# Tuning a minibinder against a Clostridioides difficile enzyme

Our target is an aminotransferase class I/II-fold pyridoxal phosphate-dependent enzyme from Clostridioides difficile.

Target sequence: MSQVQVIEFLKKYNLNEHIEKIRAEYKKRCLLMLDAMKKHFPEEAKYTEPDGGMFIWVELPESINVDDLLDKAIDAGVAYVSGESFFANNGPKNTMRLNYTTMSEEQIVKGVEILAEVIKKELNYACE

Starting binder: QSFLASLKKIFERILRKLRKEDPEYRKSIVENAERTFSRHKSDSEPLVKALIELLKELNSDREAFYMFINA

Structure prediction before any mutation:
């Protein structure tokens, strides 16, 4: 095996190891986010537990429009993308897509706590 | 409805929230956003990537903002 062939093999090996480290980091962030959602999200908020994707889908009661909620969320310091944005036709207005790969672990937990409070306030608005 | 439209809405709303910030920082961000929009009018994929990078810069510079956003 030539020195060039050995160098090219080691480059491929190092790339694969780097990819697996990134995947493990994303899985850890996903698990932290799911744990925070379990602790803080109201029971009316349903969410799918992904098997290794980069997004969690959240479904709120049909009475809630997440585009209307977004202004309140941004005022509280949290932003998300409406699930409707990912449908070719009129998608459901009560869904949102949450990415967990662009924030630190601490930011994910804090962001979930704040988002949970925004959702709870919207669900209980009439009680005030 | 589109992902691009959603990103624009998020960015514009965040800019309004920054009214208390350093005026030169806010001006720099607005100018960068305007160049980005002009440069990529009809080409949604490069504009999406550029807007996400602008949002990441805001997030890294602002400890109190939490964005669940990526491509």
């Amino acid at each position: 095996m030539s020195q060039v062939q050995v160098i090219e093999f080691l480059k491929k090996y190092n790339l694969n190891e780097h990819i697996e480290k990134i995947r493990a980091e994303y899985k850890k962030r996903c698990l932290l986010m799911l744990d925070a959602m379990k602790k803080h999200f109201p029971e009316e908020a349903k969410y799918t537990e992904p098997d290794g994707g980069m997004f969690i889908w959240v479904e709120l009661p049909e009475s809630i429009n997440v585009d209307d909620l977004l202004d309140k969320a941004i005022d509280a310091g949290v932003a998300y993308v409406s699930g409707e944005s990912f449908f070719a036709n009129n998608g459901p207005k009560n869904t949102m897509r949450l990415n967990y790969t662009t924030m630190s672990e601490e930011q994910i937990v804090k962001g979930v706590e704040i988002l949970a409070e925004v959702i709870k306030k919207e669900l209980n608005y009439a009680c005030e | 409805q589109s992902f691009l439209a959603s990103l624009k809405k998020i960015f514009e709303r965040i800019l309004r929230k920054l009214r208390k910030e350093d005026p030169e920082y806010r001006k720099s961000i607005v100018e960068n956003a305007e160049r980005t929009f002009s440069r990529h009018k009809s080409d949604s994929e490069p504009l999406v990537k550029a807007l996400i990078e602008l949002l990441k810069e805001l997030n890294s510079d602002r400890e109190a903002f939490y964005m669940f956003i990526n491509a």

Every structure and binding outcome here is a prediction, with no measurement behind it.

## The first helix and the tail loop

We begin with p.Phe3Ser and p.Ile14Leu in the binder's first helix. Phe3 rests against target Val81 and Phe86, while Ile14 grazes target Ile74. Bearing these substitutions, the binder is predicted to bind far less strongly. Ser3 keeps only target Phe86, and Leu14 has no stable partner. Lost hydrophobic contact is a likely cause, and the starting design remains the current lead.

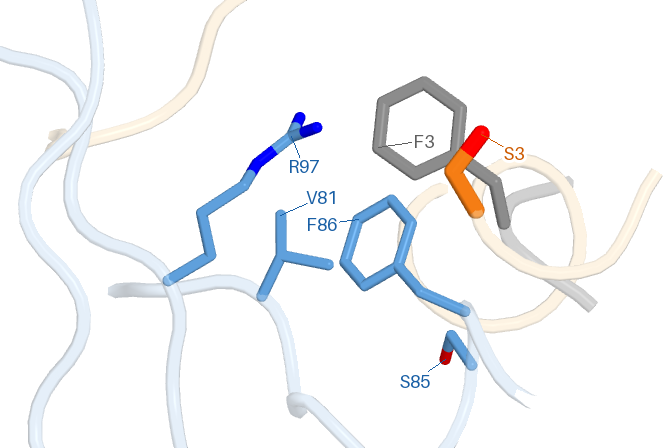
Here is p.Phe3Ser, old side chain gray and new one orange, with target Val81, Ser85, Phe86 and Arg97 in blue. Dashes in these pictures mark polar contacts in a single prediction; the description keeps to bonds found in a majority of the models.

Let's talk about p.Asn59Lys and p.Phe68Glu, in the binder's tail loop. Asn59 brushes target Gln107. Phe68 sits among target residues including Met33, Leu98, Met103 and Val112, and pairs its backbone with target Ala79 and Asn99. The step badly hurts predicted binding. The binder shifts, Lys59 hydrogen-bonds to the backbone of target Asp75, and Glu68 makes only glancing contacts. A carboxylate probably cannot settle in that greasy pocket.

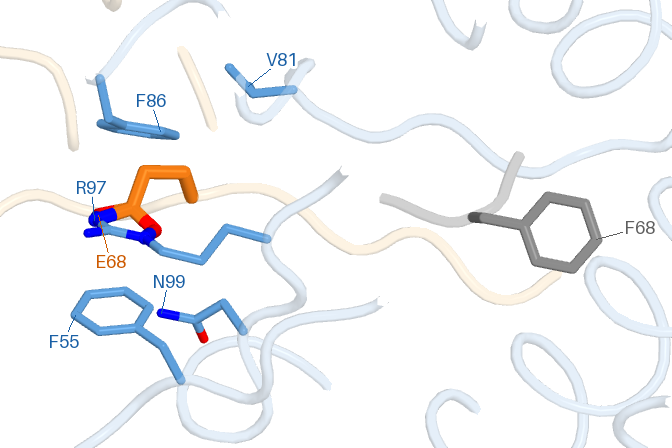
We see p.Phe68Glu near target Val81, Arg97 and Asn99, with the old binder laid onto the new pose.

Next come p.Glu45Arg and p.Phe65Met. Glu45, in the binder's third helix, has no lasting contact, and Phe65 lies against target Ile74 and Gly77. These mutations boost predicted affinity, and both enter the current lead. Met65 adds target Val78, perhaps because a flexible chain follows the surface better than a ring. Arg45 still has no partner, but we cannot separate their effects.

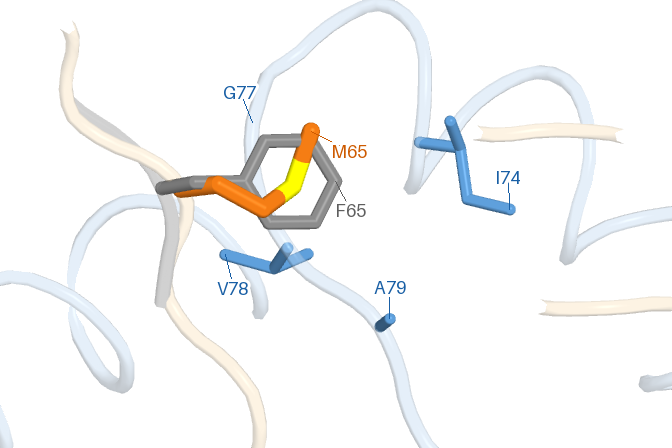
This is p.Phe65Met beside target Ile74, Gly77, Val78 and Ala79.

Now take p.Met65Gly, p.Tyr66Phe and p.Ala71Leu. Met65 covers the patch we just met. Tyr66 pairs its backbone with target Gly77 and Ala79, and touches target Met103 and the helix from Gln107 to Ile114. Ala71's backbone bonds to target Arg97. With these substitutions, the binder is expected to bind much less strongly. Leu71 keeps its bond, but Gly65 disengages and Phe66 retains only target Gln107 and Lys110. Glycine's flexibility and the missing hydroxyl may both loosen the tail.

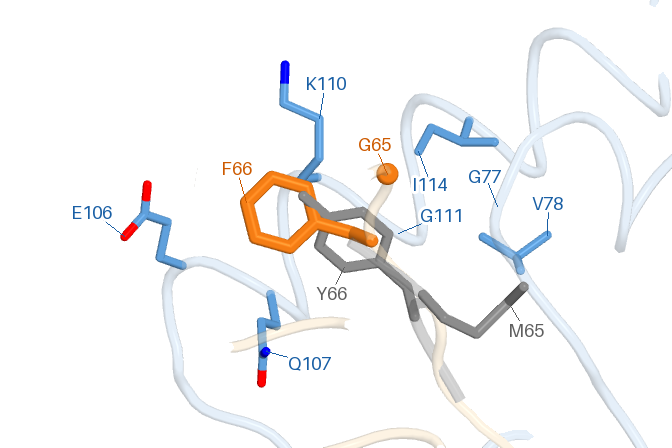
Here p.Tyr66Phe and p.Met65Gly appear with target Gly77, Val78, Gln107 and Lys110.

Let's consider p.Tyr66Phe, p.Phe68Met and p.Ile69Val. Tyr66 leans on that target helix, Phe68 fills its pocket, and Ile69 covers target Ala79, Tyr80 and Val81. The combination hurts modelled binding. Phe66 keeps just a backbone bond to target Gly77, Met68 just target Met103, and Val69 just target Val81. Each swap looks conservative, yet together they seem to undo the tail's close fit.

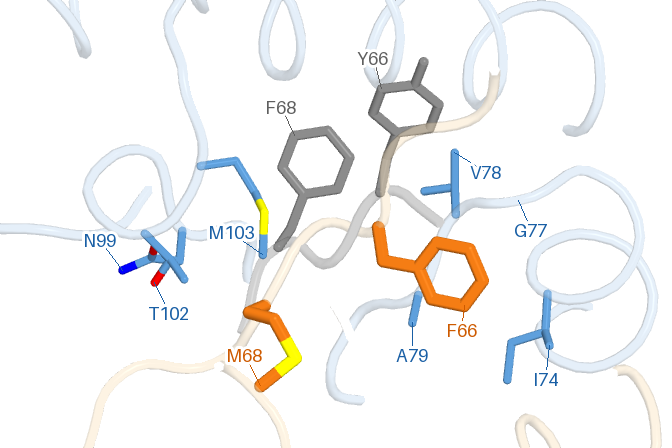
We see p.Phe68Met and p.Tyr66Phe with target Gly77, Ala79, Asn99 and Met103.

The next step combines p.Ile10Met, p.Met65His and p.Tyr66His. Ile10 touches target Val81, while Met65 and Tyr66 both meet the target loop around Gly77. The mutations severely compromise predicted affinity. The binder cannot be placed reliably, so we have no new contacts to read. Polar histidines may be poor replacements on this largely nonpolar surface.

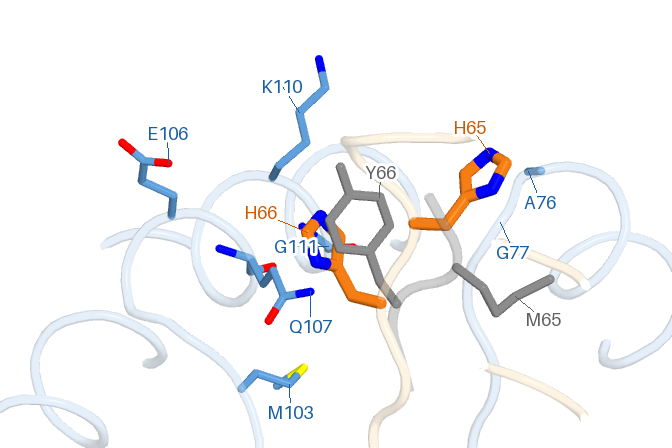
These are p.Tyr66His and p.Met65His, with target Gly77, Met103, Gln107 and Lys110.

## Around target Ser85 and Thr102

We turn to p.Ala5Arg and p.Ser6Glu. Ala5 has no regular partner, and Ser6 hydrogen-bonds to target Ser85. Bearing both, the binder is predicted to bind about as strongly as before, so neither is kept. Arg5 reaches target Ser85, and Glu6 bonds to it while touching target Val81 and Ser82. However, Glu6 also nears the target's acidic Asp67 and Glu84, and some contacts elsewhere disappear. Gains and costs may cancel.

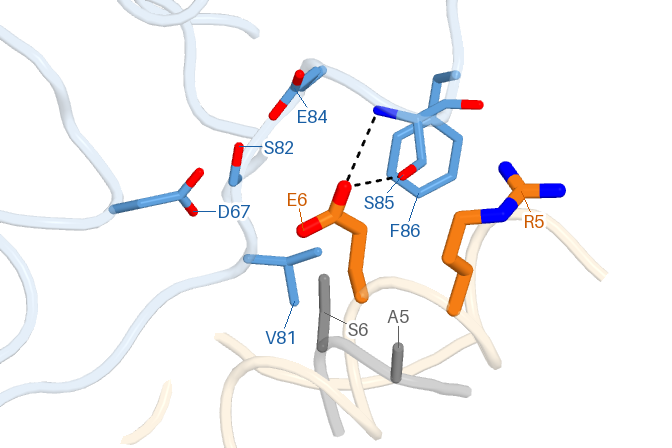
Here are p.Ser6Glu and p.Ala5Arg near target Asp67, Val81, Glu84 and Ser85.

Let's talk about p.Ala5Arg with p.Ala64Pro and p.Met67Val. Ala5 is unengaged, Ala64 skims target Gly77, and Met67's backbone bonds to target Thr102. This set helps predicted binding, and all three join the current lead. The contacts don't explain why: Arg5 has no stable partner, and Pro64 and Val67 touch only lightly, although binder Ser2 now meets target Ser85. Proline might stiffen the loop in a useful shape.

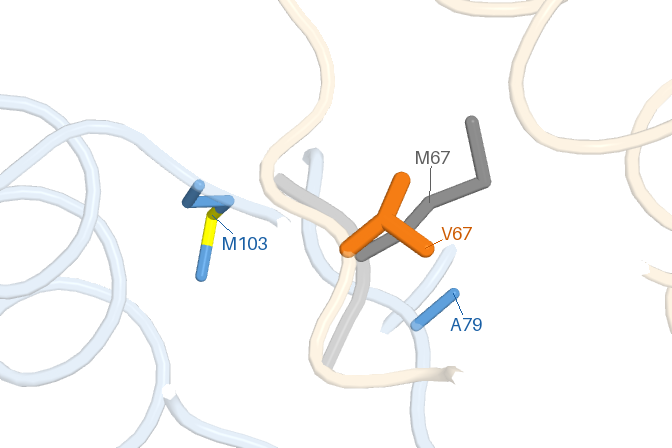
This is p.Met67Val next to target Ala79 and Met103.

Next are p.Phe3Leu and p.Ile10Thr. Both original residues touch target Val81, and Phe3 also meets target Phe86. The mutations sharply compromise computed affinity. Leu3 keeps target Phe86 and gains a backbone bond to target Ser85, while Thr10 meets target Leu70. Neither now covers target Val81, which suggests that this patch needs more hydrophobic bulk.

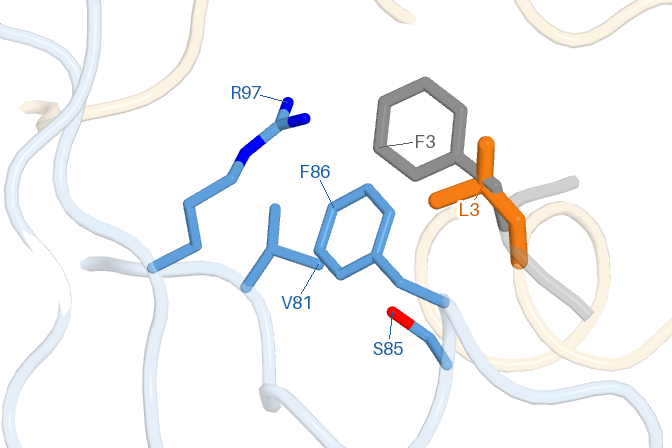
We see p.Phe3Leu with target Val81, Ser85, Phe86 and Arg97.

## The hydrophobic pocket and the acidic helix

Now we have p.Ile52Leu and p.Phe68Ile. Ile52 touches target Thr102, and Phe68 reaches target Met33 and Met103 in the pocket. With these substitutions, the binder is predicted to bind far less strongly. Leu52 keeps its contact. Ile68 still meets target Leu98, Gly111 and Val112 but misses both methionines, and binder Tyr66 loses its bond to target Ala79. The pocket seems to need a ring's reach as well as hydrophobicity.

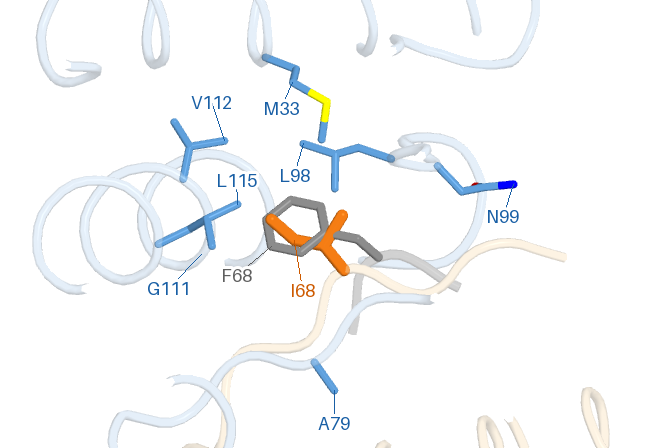
Here p.Phe68Ile appears among target Met33, Leu98, Gly111 and Val112.

Let's look at p.Arg13Gln and p.Ile69Thr. In the current lead, Arg13 forms salt bridges with target Asp67 and Asp71, and Ile69 spans target Ala79 to Val81. The pair greatly hurts predicted binding, and no trustworthy placement emerges. Removing a charge that faces acids could be responsible, as could putting a hydroxyl on a nonpolar patch.

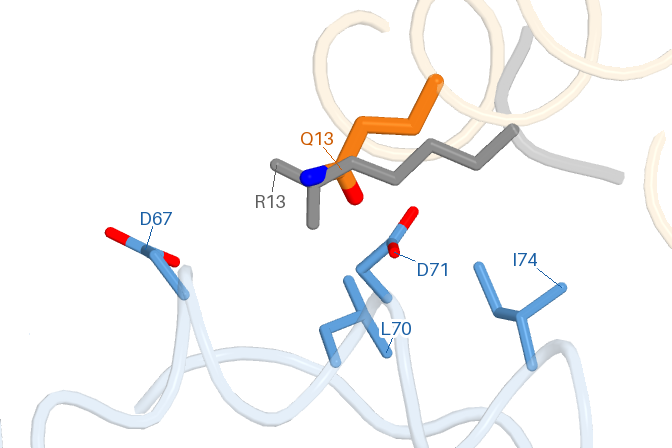
This is p.Arg13Gln with target Asp67, Leu70, Asp71 and Ile74.

Our next step pairs p.Ser6Glu with p.Asn59Arg. Ser6 bonds to target Ser85, and Asn59 has no lasting contact. The mutations boost modelled affinity, and both pass into the current lead. Glu6 repeats its earlier contacts, still near the target's acids. Arg59 bonds to the backbone of target Asp75 and rests on target Gly77. Its long reach may supply the gain, since the earlier Glu6 step was about neutral, but no variant isolates it.

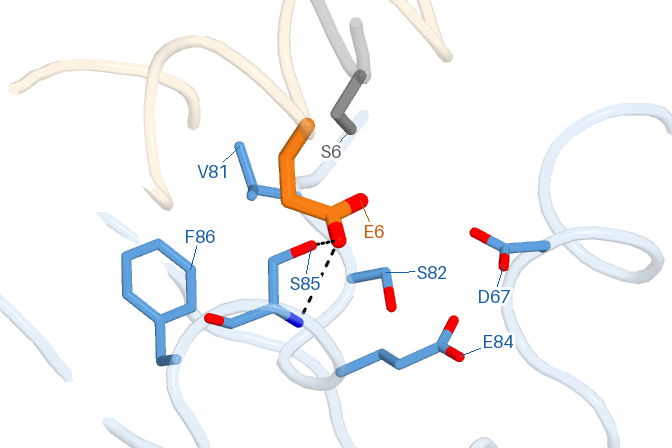
We see p.Ser6Glu among target Asp67, Val81, Ser82, Glu84 and Ser85.

## The tail's tip and the first helix

Take p.Lys17Leu and p.Ile69Val. Lys17 touches target Ile74 and forms a salt bridge with target Asp75, while Ile69 lies along target Ala79, Tyr80 and Val81. Bearing these substitutions, the binder is expected to bind less strongly. Leu17 meets target Asp71 but cannot pair with a charge, and Val69 keeps the same partners with less bulk. Either loss could matter.

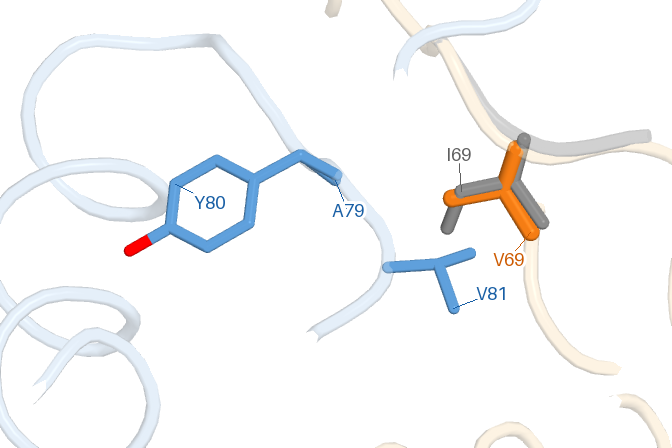
Here is p.Ile69Val against target Ala79, Tyr80 and Val81.

Let's talk about p.Lys17Leu and p.Ile69Val joined by p.Ile52Leu. Lys17 and Ile69 start from those same contacts, and Ile52 now has no stable partner. This also hurts predicted binding relative to the current lead. Leu52 stays unengaged, Leu17 touches target Ile74 without the salt bridge, and Val69 loses target Ala79. The same losses of charge and bulk probably apply.

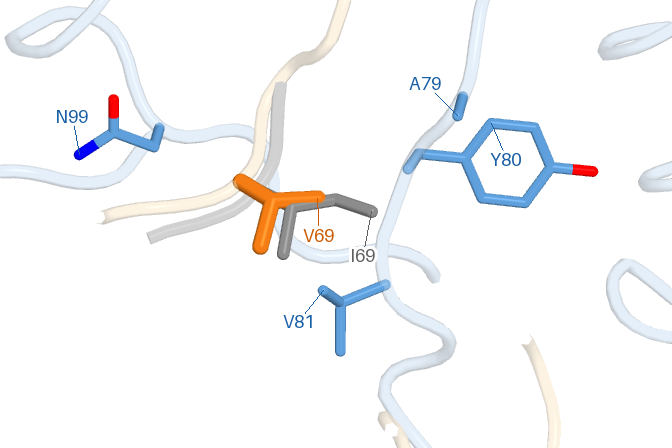
This view shows p.Ile69Val with target Ala79, Tyr80, Val81 and Asn99.

Next come p.Phe37Tyr, p.Ile69Val and p.Asn70Gly. Phe37, in the binder's second helix, makes no lasting contact, and Ile69 covers its usual patch. Asn70 hydrogen-bonds to target Thr101 and Arg97 and touches target Asn99 and Thr102. The mutations heavily compromise predicted affinity. Tyr37 remains unengaged and Val69 keeps its partners, but Gly70 retains only the backbone bond to target Arg97. The tip may lose its grip, though an effect on the binder's fold is also possible.

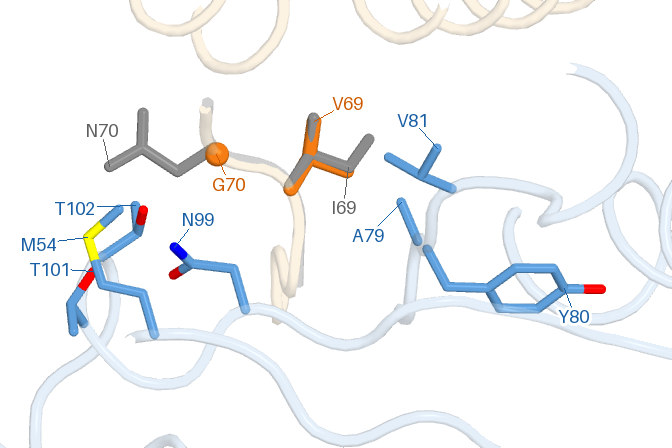
We see p.Ile69Val and p.Asn70Gly with target Tyr80, Val81, Asn99 and Thr101.

Now consider p.Lys9Arg, p.Phe68Thr and p.Asn70His. Lys9 forms salt bridges with target Asp67 and Glu84, Phe68 occupies the pocket, and Asn70 bonds to target Thr101. Carrying these substitutions, the binder is predicted to bind much less strongly, and its position becomes uncertain. Small, polar threonine is a plausible culprit, consistent with the other Phe68 replacements, but it is not tested alone.

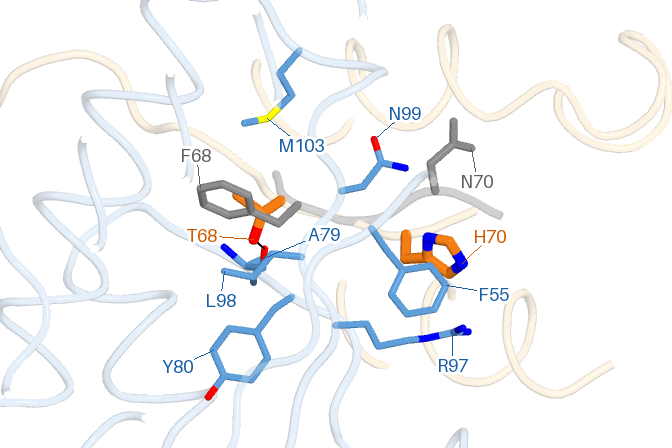
These are p.Phe68Thr and p.Asn70His, with target Ala79, Arg97, Leu98, Asn99 and Met103.

Let's turn to p.Phe3Glu and p.Ile69Val. Phe3 now lies against target Phe86 and Arg97, and Ile69 against target Ala79 to Val81. Together the mutations badly hurt computed binding. Glu3 keeps target Phe86 and gains a salt bridge with target Arg97, while Val69 loses target Ala79 and Tyr80. Apparently a new charge pair cannot make up for the nonpolar bulk removed.

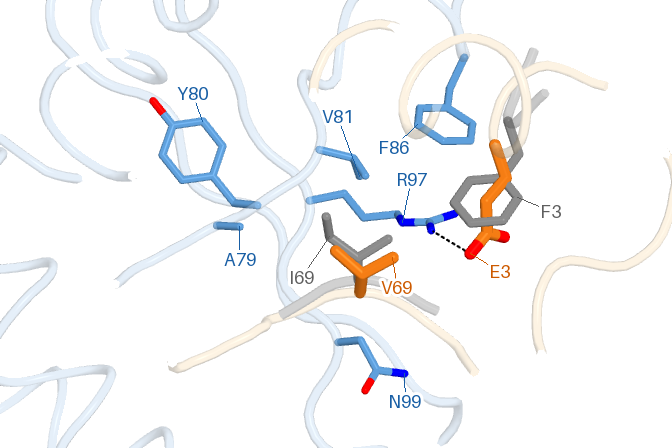
Here p.Ile69Val and p.Phe3Glu appear with target Ala79, Val81, Phe86 and Arg97.

We move to p.Lys17Asn and p.Asn70Arg. Lys17 pairs with target Asp75, and Asn70 sits by target Asn99, Thr101 and Thr102. The mutations compromise predicted affinity. Arg70 bonds to target Tyr26 and Thr101 and reaches target Met54, but Asn17 merely brushes target Asp71. The lost salt bridge may outweigh those additions, which would fit the Leu17 steps too.

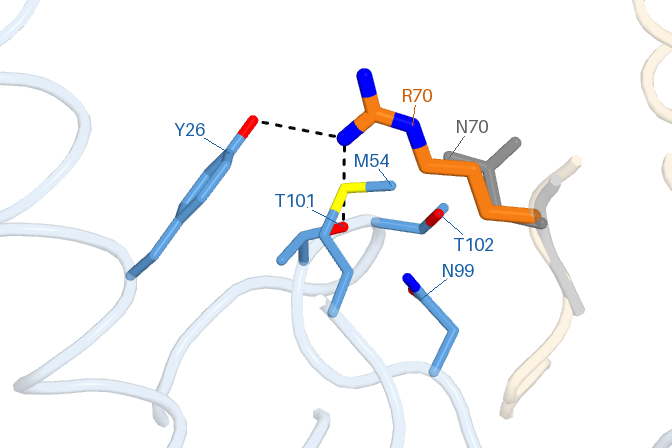
This is p.Asn70Arg among target Tyr26, Met54, Asn99, Thr101 and Thr102.

## The whole interface

The best design carries p.Ala5Arg, p.Ser6Glu, p.Glu45Arg, p.Asn59Arg, p.Ala64Pro, p.Phe65Met and p.Met67Val. It is predicted to bind far better than the start, with a confidently modelled interface.

Final binder: QSFLRELKKIFERILRKLRKEDPEYRKSIVENAERTFSRHKSDSRPLVKALIELLKELRSDREPMYVFINA

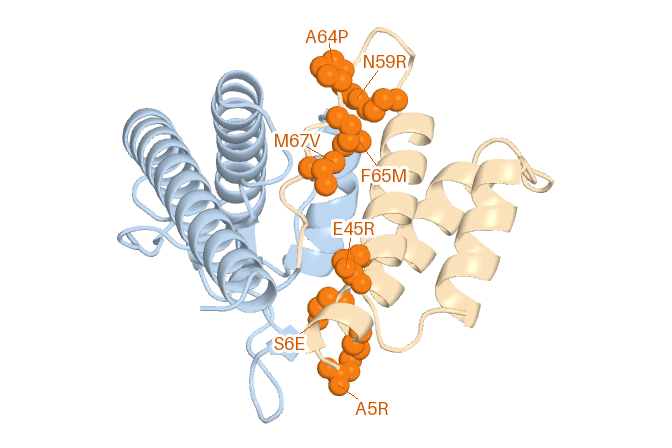
The whole final complex shows the target in pale blue, the binder in pale orange, and side chains that differ from the start as orange spheres.

So what does this target want? Every step changes several residues, so our conclusions about single positions are inferences. In the binder's tail, the predictions favor backbone pairing with target Gly77, Ala79 and Asn99, supported by closely fitting side chains. That means aromatic Phe68 in the pocket, Tyr66 against the neighboring target helix, a full-sized Ile69, and Asn70 bonding to target Thr101. Arg59, Pro64 and flexible, nonpolar Met65 belong to favored combinations leading into that stretch.

Along the binder's first helix, the predictions favor hydrophobic Phe3 and Ile10 near target Phe86 and Val81, with positive Lys9, Arg13 and Lys17 facing the target's acids. They disfavor combinations that remove those charges, put glycine in the tail, or trade its aromatic anchors for smaller or more polar side chains, even when a new contact appears in return.